# Shaping a nanobody against the phosphatase SixA

A tryptophan, with its broad aromatic ring, sits in a loop of the bacterial phosphohistidine phosphatase SixA. The site around it, a mix of small nonpolar, polar and charged residues, is the target of this nanobody.

Target sequence: MRELYLLRHAKSSWDDPALADHDRPLSGRGERAAPLMGRYMAEQGLFPDHVLVSPARRTRRTWKLLASELGQGYSEAEFHDDIYNASADRLLTLLRQVPDDVARVLLVGHNPGLEDLASSLADEDSDADAAARMREKYPTAALACFEVQEQWSALDHGTACLTRFVVPRALEMDAE

Starting nanobody: EVQLVESGGGLVQAGGSLRLSCVASGIDFGMKAVAWYRQPPGNERDWVATIDPVKPYYADSVKGRFTVSRDNAKNTLYLQMNSLEPEDTATYYCWDFEDEIWGQGTLVTVSS

In silico complex, binder last:
Amino acid sequence: MRELYLLRHAKSSWDDPALADHDRPLSGRGERAAPLMGRYMAEQGLFPDHVLVSPARRTRRTWKLLASELGQGYSEAEFHDDIYNASADRLLTLLRQVPDDVARVLLVGHNPGLEDLASSLADEDSDADAAARMREKYPTAALACFEVQEQWSALDHGTACLTRFVVPRALEMDAE
Amino acid sequence: EVQLVESGGGLVQAGGSLRLSCVASGIDFGMKAVAWYRQPPGNERDWVATIDPVKPYYADSVKGRFTVSRDNAKNTLYLQMNSLEPEDTATYYCWDFEDEIWGQGTLVTVSS
């Protein structure tokens, strides 16, 4: 069984209008949300074997904070320029290149491509509540978890089962 | 209340040019990252170009042929498309990364 984790970067700051988009840092809220999502993944046993990250500052920082909670090194990720500004189709092409013996893939990316990809992948057997919430809004630091039934090279529209969709706000509320 | 409205699409022969506009209301485009995407008939949306406060970015398929720009006084994003090819046929959308909003789209058809 293969698993795919799609994580949108944590909330970024728009405070400095002189920065290029590629260089925008996480906001304070984003700095708190990323490790929260990492702890969730560790507690649920969601440990990726293969990690693909956009090279933007906000996605790199999200991964760094996540990796610390997973007990993984920052440099274990592959950084792909193709993920930055990527459409869903570009992300799908990248995922199809993952070796078929890889069991658990994490991709850290951006909307709209990430949310479009997640909506496209979900099959008829997906958790109905998770799919509905995911299609309503894919906020920063949200995590979609899929079971992938075929080889990575066969990944396509409707070929993955969405099993979870988790947002940081839901985890904050549960901790109380 | 926040809207993005694209215009300037139409029918053009291969090798021709078009200029697309996206006018924003209810938000200020200045100092933001905003982008053009396109959806070819029967296909998913593809990224075309982004502009942020510092520089433009382009998909490989359009580099050298398309130019993204903006006029902050008019709150308008532009896409100048030159040397058009039939493969550029699509509905073109503008996207605001901060507010996460799409426009309605404008259809470009490039005939051979």

All structures and binding effects here are computed, not measured, and may be mistaken. Each trial changes the template, meaning the best design so far. Numbering runs sequentially along each chain, not by an antibody scheme. Target residues are labelled SixA, and all others belong to the nanobody, whose binding loops are CDR1, CDR2 and CDR3.

## 1. Tyr57Leu + Phe97Met

Tyr57 in CDR2 grazes SixA Ala20, Asp21, His22, Tyr84 and Asn85, while Phe97 in CDR3 rests on SixA Trp14. What happens when both lose their rings?

Prediction: The pair is strongly favored by the calculation and becomes the template. Met97 lies against SixA Trp14 and Asp21, and Leu57 brushes SixA Tyr84 and Asn85. Arg45 gains a salt bridge to SixA Glu115 and Pro53 meets SixA Ala18 and Leu19, though Glu100 loses its hydrogen bond to SixA Asn111. Slimmer side chains may let the surfaces settle together, but neither change can be credited alone.

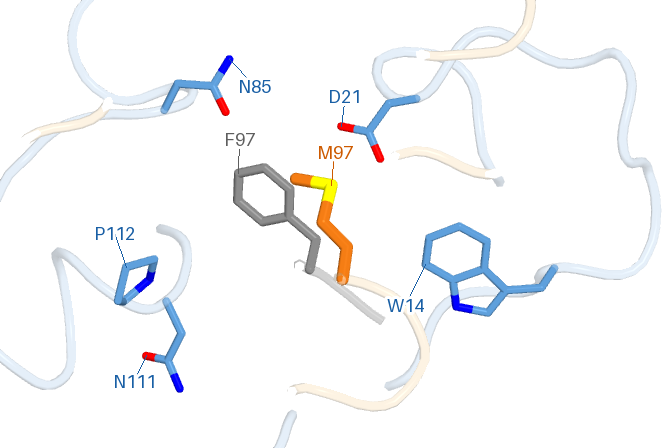
Phe97Met near SixA Trp14 and Asp21, with the old side chain gray, the new one orange and target residues blue. Dashes in these pictures mark polar contacts in a single prediction; the description keeps to bonds found in a majority of the models.

## 2. Lys32Arg + Thr50Val

Lys32 in CDR1 has no lasting target contact, and Thr50 in CDR2 now only skims SixA Asn85. How do these similar replacements fare?

Prediction: The design is expected to be a much weaker binder. Arg32 finds no partner, Val50 grazes SixA Tyr84 and Asn85, and Pro53 leaves SixA Leu19. Valine lacks the hydroxyl that could bond to SixA Asn85, a possible cause, though Arg32 may contribute.

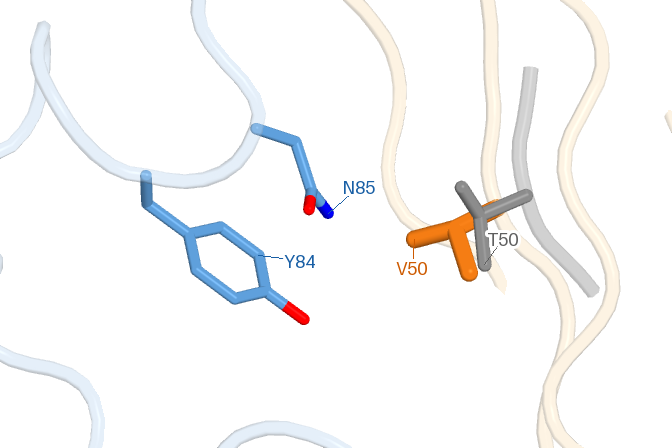
Thr50Val beside SixA Tyr84 and Asn85.

## 3. Lys55Arg + Met97Asp

Lys55 in CDR2 has no regular partner, whereas Met97 lies against SixA Trp14 and Asp21. What do arginine and aspartate bring?

Prediction: A large predicted loss follows. Arg55 brushes SixA Ala20, Asp97 and Glu100 form salt bridges to SixA Arg8 and Lys137 respectively, and Glu98 hydrogen-bonds to SixA Trp14. These polar links probably fail to repay the loss of methionine's packing.

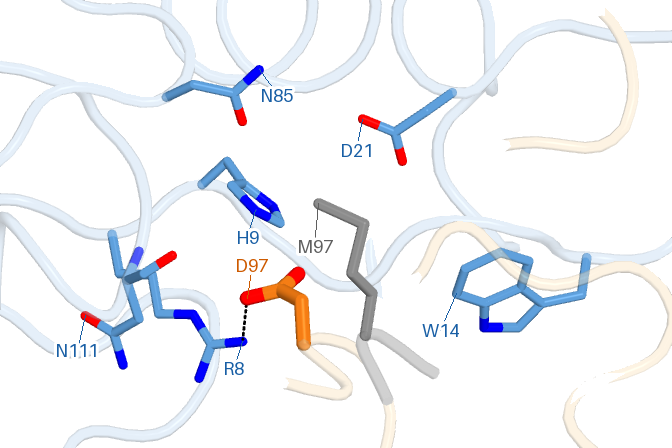
Met97Asp among SixA Arg8, Trp14 and Asp21.

## 4. Val54Gly + Met97Pro

Val54 in CDR2 covers SixA Ala20, and Met97 meets SixA Trp14 and Asp21. What if glycine and proline take over?

Prediction: The variant is far less likely to bind, by the model. No reliable bound arrangement emerges, so contacts cannot explain it. Glycine loosens a backbone and proline restricts it, so either loop might be reshaped.

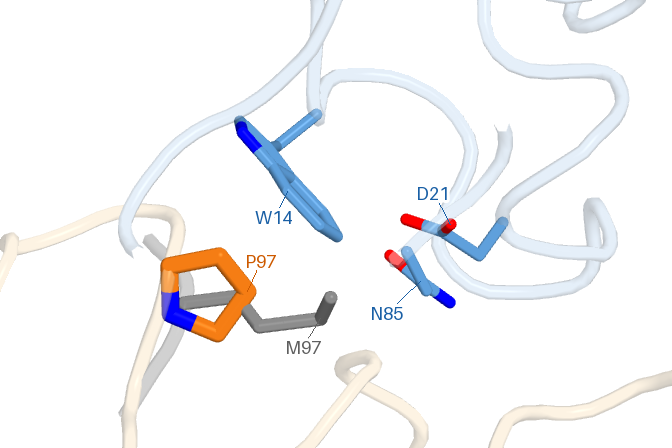
Met97Pro with SixA Trp14, Asp21 and Asn85.

## 5. Ala33Pro

Ala33 in CDR1 nestles against SixA Trp14 and Asp21. How does proline compare?

Prediction: It makes a much poorer predicted binder. Pro33 keeps both partners, but Met97 comes off SixA Trp14. In this template, the proline ring may disturb the shared packing around the tryptophan.

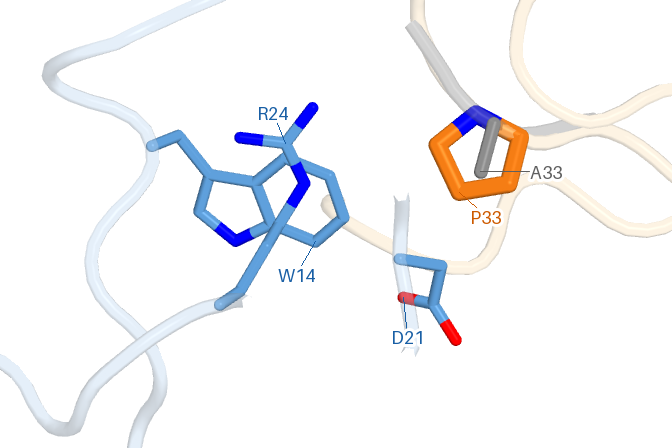
Ala33Pro near SixA Trp14, Asp21 and Arg24.

## 6. Glu98Lys

Glu98 in CDR3 leans on SixA Trp14. What does reversing its charge do?

Prediction: The change is favored by the calculation and joins the template. Lys98 leans on the same ring, so the contacts leave the gain unexplained. A positive charge may better suit the electron-rich ring or the site's many acidic residues.

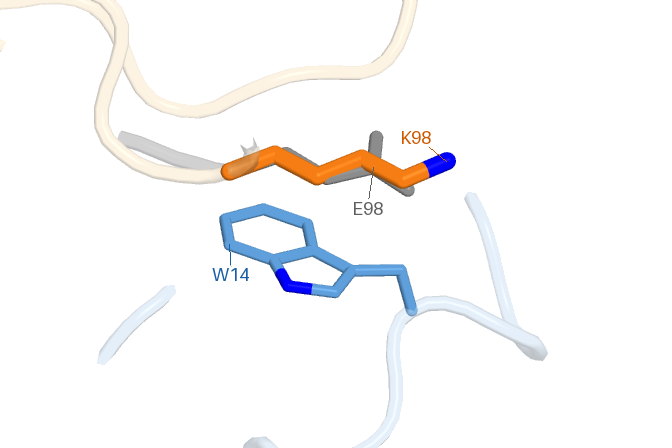
Glu98Lys beside SixA Trp14.

## 7. Asp28Thr + Ala33Pro

Asp28 in CDR1 makes no stable contact, and Ala33 touches SixA Trp14 and Asp21. What comes of changing them together?

Prediction: The combination is disfavored by the calculation. Thr28 stays unengaged and Pro33 keeps alanine's partners. Met97 again parts from SixA Trp14, which may account for the loss.

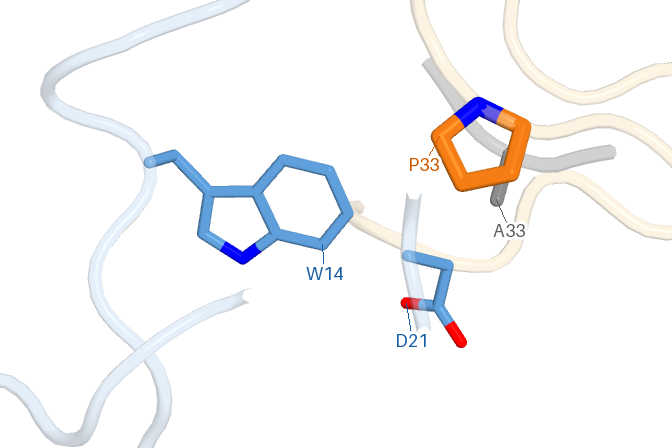
Ala33Pro with SixA Trp14 and Asp21.

## 8. Thr50Glu + Asp52Gly

Thr50 skims SixA Asn85. Asp52 in CDR2 fits against SixA Ala20 and Asp21 and hydrogen-bonds to the latter's backbone. What if the acid moves from position 52 to 50?

Prediction: Binding is expected to be much weaker. Glu50 hydrogen-bonds to SixA Asn85 but sits near the like charge of SixA Asp21, while Gly52 holds nothing. Both repulsion and the missing backbone bond are plausible causes.

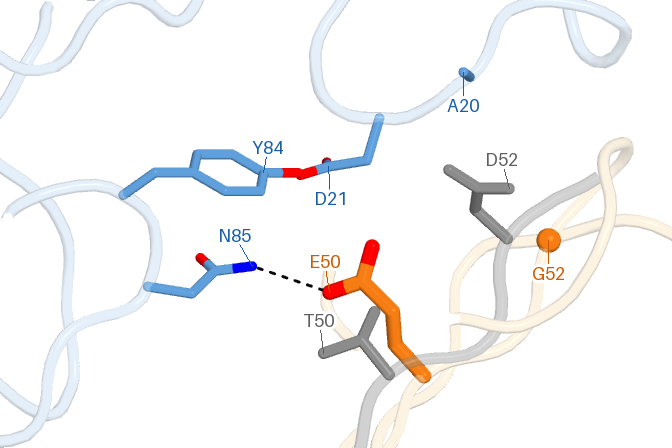
Thr50Glu + Asp52Gly near SixA Ala20, Asp21 and Asn85.

## 9. Met31Lys + Ala33Pro

Met31 in CDR1 rests on SixA Pro17, and Ala33 on SixA Trp14 and Asp21. How does proline fare alongside a lysine?

Prediction: Modelled binding is about the same, and the template stays. Lys31 only grazes SixA Pro17, while Pro33 retains its neighbors. This time Met97 remains on SixA Trp14, perhaps explaining why proline is tolerated.

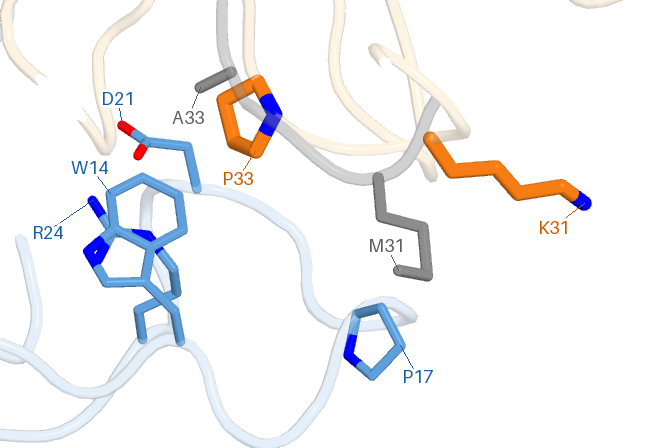
Met31Lys + Ala33Pro by SixA Trp14, Pro17 and Asp21.

## 10. Val54Leu

Val54 sits against SixA Ala20. What does an extra carbon do?

Prediction: The result is a poorer predicted binder. Leu54 still meets SixA Ala20, but packing is lost between Asp52 and SixA Asp21, and between Trp95 and SixA Asn111. The longer side chain may nudge the nanobody out of place.

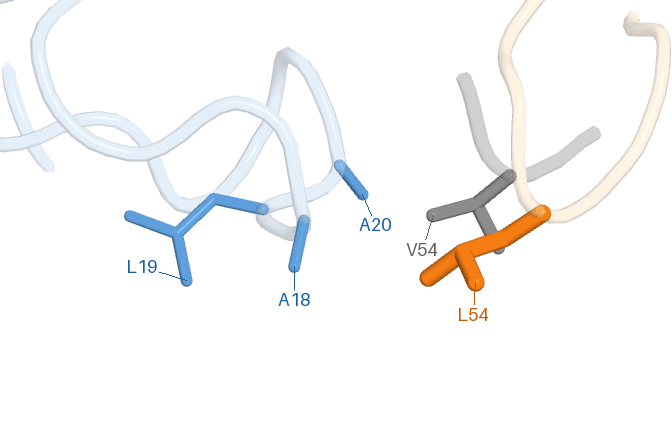
Val54Leu alongside SixA Ala18, Leu19 and Ala20.

## 11. Asp52Trp + Pro53Tyr

Asp52 holds SixA Ala20 and Asp21, and its neighbor Pro53 touches SixA Pro17. How does CDR2 respond to large aromatics?

Prediction: The calculation strongly disfavors them. The nanobody cannot be placed with confidence, so its new contacts are unknown. The rings may crowd the target loop, and aspartate's hydrogen-bonding group is gone.

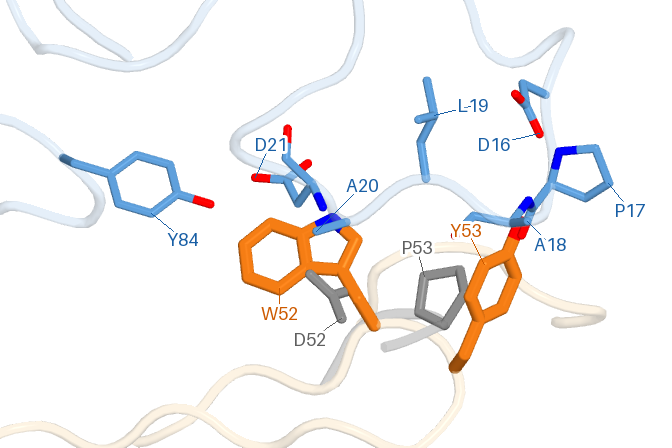
Asp52Trp + Pro53Tyr, laid onto the earlier design's pose, near SixA Pro17, Ala20 and Asp21.

## 12. Met97Thr + Glu100Ile

In CDR3, Met97 contacts SixA Trp14 and Asp21, and Glu100 forms a salt bridge with SixA Arg8. What do branched replacements do?

Prediction: The predicted loss is large, with no dependable structure to inspect. Isoleucine cannot form the salt bridge, and threonine may lack methionine's reach. Either could be responsible.

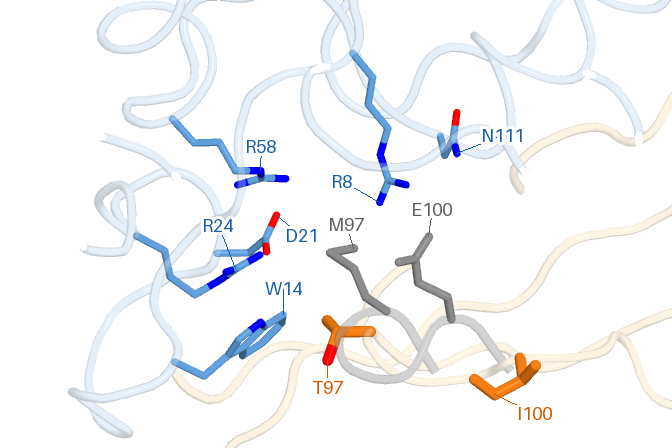
Met97Thr + Glu100Ile, overlaid on the earlier design's pose, with SixA Arg8, Trp14 and Asp21.

## 13. Met31Tyr + Ala33Asn

Met31 lies on SixA Pro17, and Ala33 against SixA Trp14 and Asp21. What if both become larger and more polar?

Prediction: Expected binding is essentially unchanged, so neither is kept. Asn33 touches SixA Trp14 and hydrogen-bonds to SixA Asp21, while Tyr31 has no steady partner. Glu44 and Trp95 release SixA Ser120 and Asn111 respectively, so gains and losses may cancel.

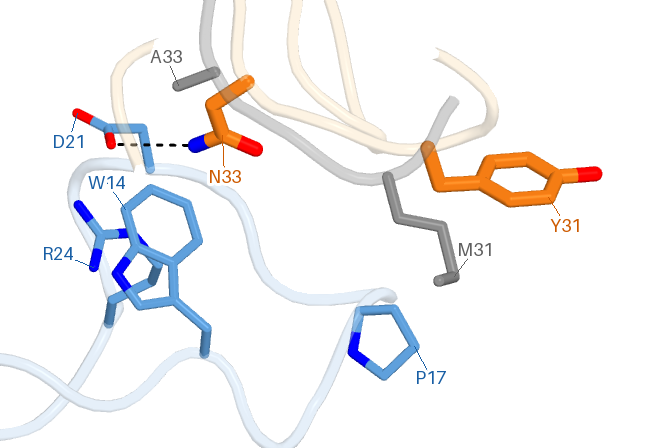
Met31Tyr + Ala33Asn near SixA Trp14, Pro17 and Asp21.

## 14. Met31Leu + Lys98Glu

Met31 contacts SixA Pro17, and Lys98 contacts SixA Trp14. What happens with leucine at the first and glutamate back at the second?

Prediction: This design is less likely to bind, by the model. Both contacts persist and offer no explanation. Trial 6 points to the charge at position 98, although leucine may play a part.

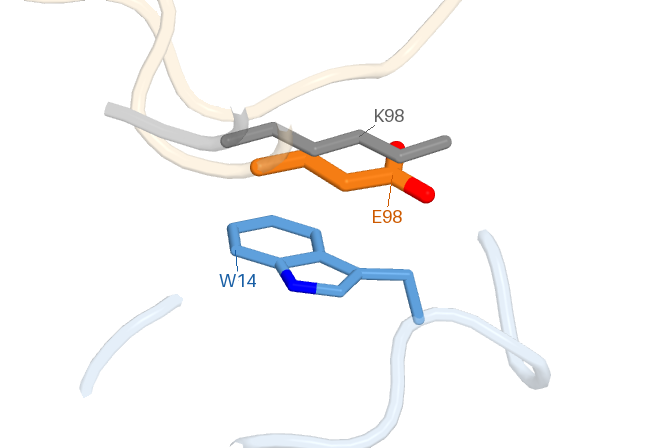
Lys98Glu next to SixA Trp14.

## 15. Phe29Leu

Phe29 in CDR1 has no persistent target contact. Does trimming it matter?

Prediction: The calculation rates the designs about equal, and the template stands. Leu29 also stays off the target, which may explain the tolerance, although Glu44 loses its bond to SixA Ser120 and Met97 leaves SixA Asp21.

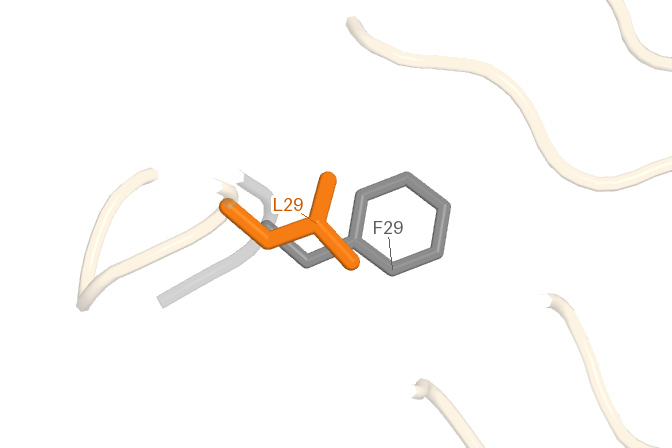
Phe29Leu, with no target residue close enough to draw.

## 16. Ala33Pro + Pro56Thr

Ala33 touches SixA Trp14 and Asp21, while Pro56 in CDR2 has no lasting contact. What if one loop gains a proline as the other loses one?

Prediction: A predicted gain makes this the template. Pro33 keeps alanine's contacts without displacing Met97, Thr56 has no partner, and Thr50 regains the starting design's hydrogen bond to SixA Asn85. Removing Pro56 may let CDR2 adjust around Pro33, but Pro56Thr is not tested alone.

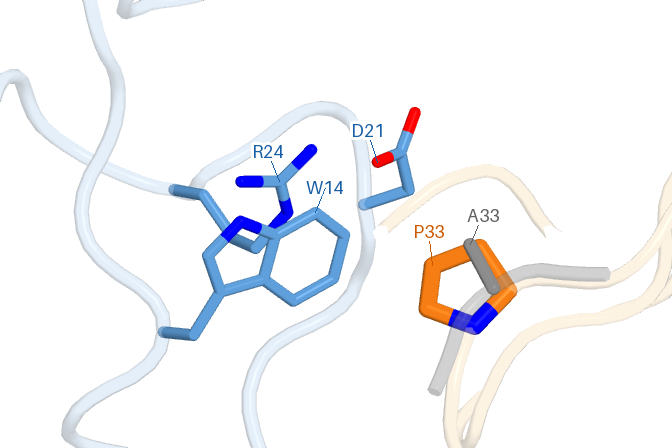
Ala33Pro beside SixA Trp14, Asp21 and Arg24.

## 17. Val54Gly

Val54 rests on SixA Ala20. What follows from removing just this side chain?

Prediction: The variant is expected to be a far weaker binder. Gly54 loses touch with the target, and Thr50, Leu57 and Met97 lose their holds on SixA Asn85, Tyr84 and Trp14 respectively. Taken with trial 10, this suggests that valine's size helps seat the wider interface.

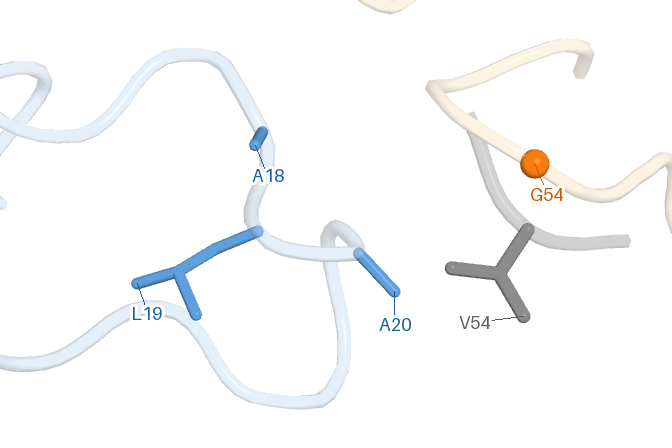
Val54Gly by SixA Ala18, Leu19 and Ala20.

## What SixA wants from a binder

The best design, from trial 16, carries Ala33Pro + Pro56Thr + Tyr57Leu + Phe97Met + Glu98Lys. It is a far better predicted binder than the start, with a confidently modelled interface.

Final nanobody: EVQLVESGGGLVQAGGSLRLSCVASGIDFGMKPVAWYRQPPGNERDWVATIDPVKTLYADSVKGRFTVSRDNAKNTLYLQMNSLEPEDTATYYCWDMKDEIWGQGTLVTVSS

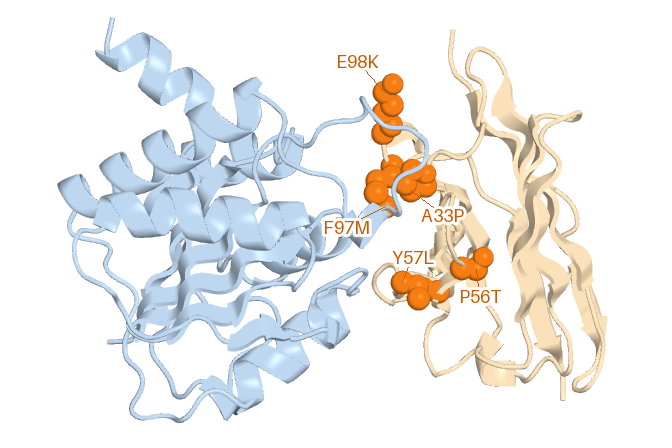
The final complex, with SixA pale blue, the nanobody pale orange and side chains that differ from the start as orange spheres.

Around SixA Trp14, the predictions favor flexible, nonpolar Met97 and lysine over glutamate at position 98. Position 33 takes a compact residue, with proline favored only alongside Thr56. Along SixA Ala18 to Asp21, favored designs keep Asp52 for its backbone hydrogen bond, with Pro53 and medium-sized Val54 for packing. Hydroxyl-bearing Thr50 and nonpolar Leu57 meet SixA Asn85 and Tyr84, and acidic Glu100 pairs with SixA Arg8.

Other contacts go untested: aromatic Tyr37, Trp95 and Trp102 gather on SixA Pro112, Trp47 lies on SixA Asn85, and framework residues 44 to 46 add polar links.

The predictions disfavor shrinking or enlarging Val54. Judging from paired changes, they also disfavor bulky aromatics at 52 and 53, glycine at 52, valine or an acid at 50, loss of the acid at 100, and short polar residues or proline at 97. Above all, they favor preserving the close fit on SixA Trp14 and Ala20 over trading it for extra polar bonds.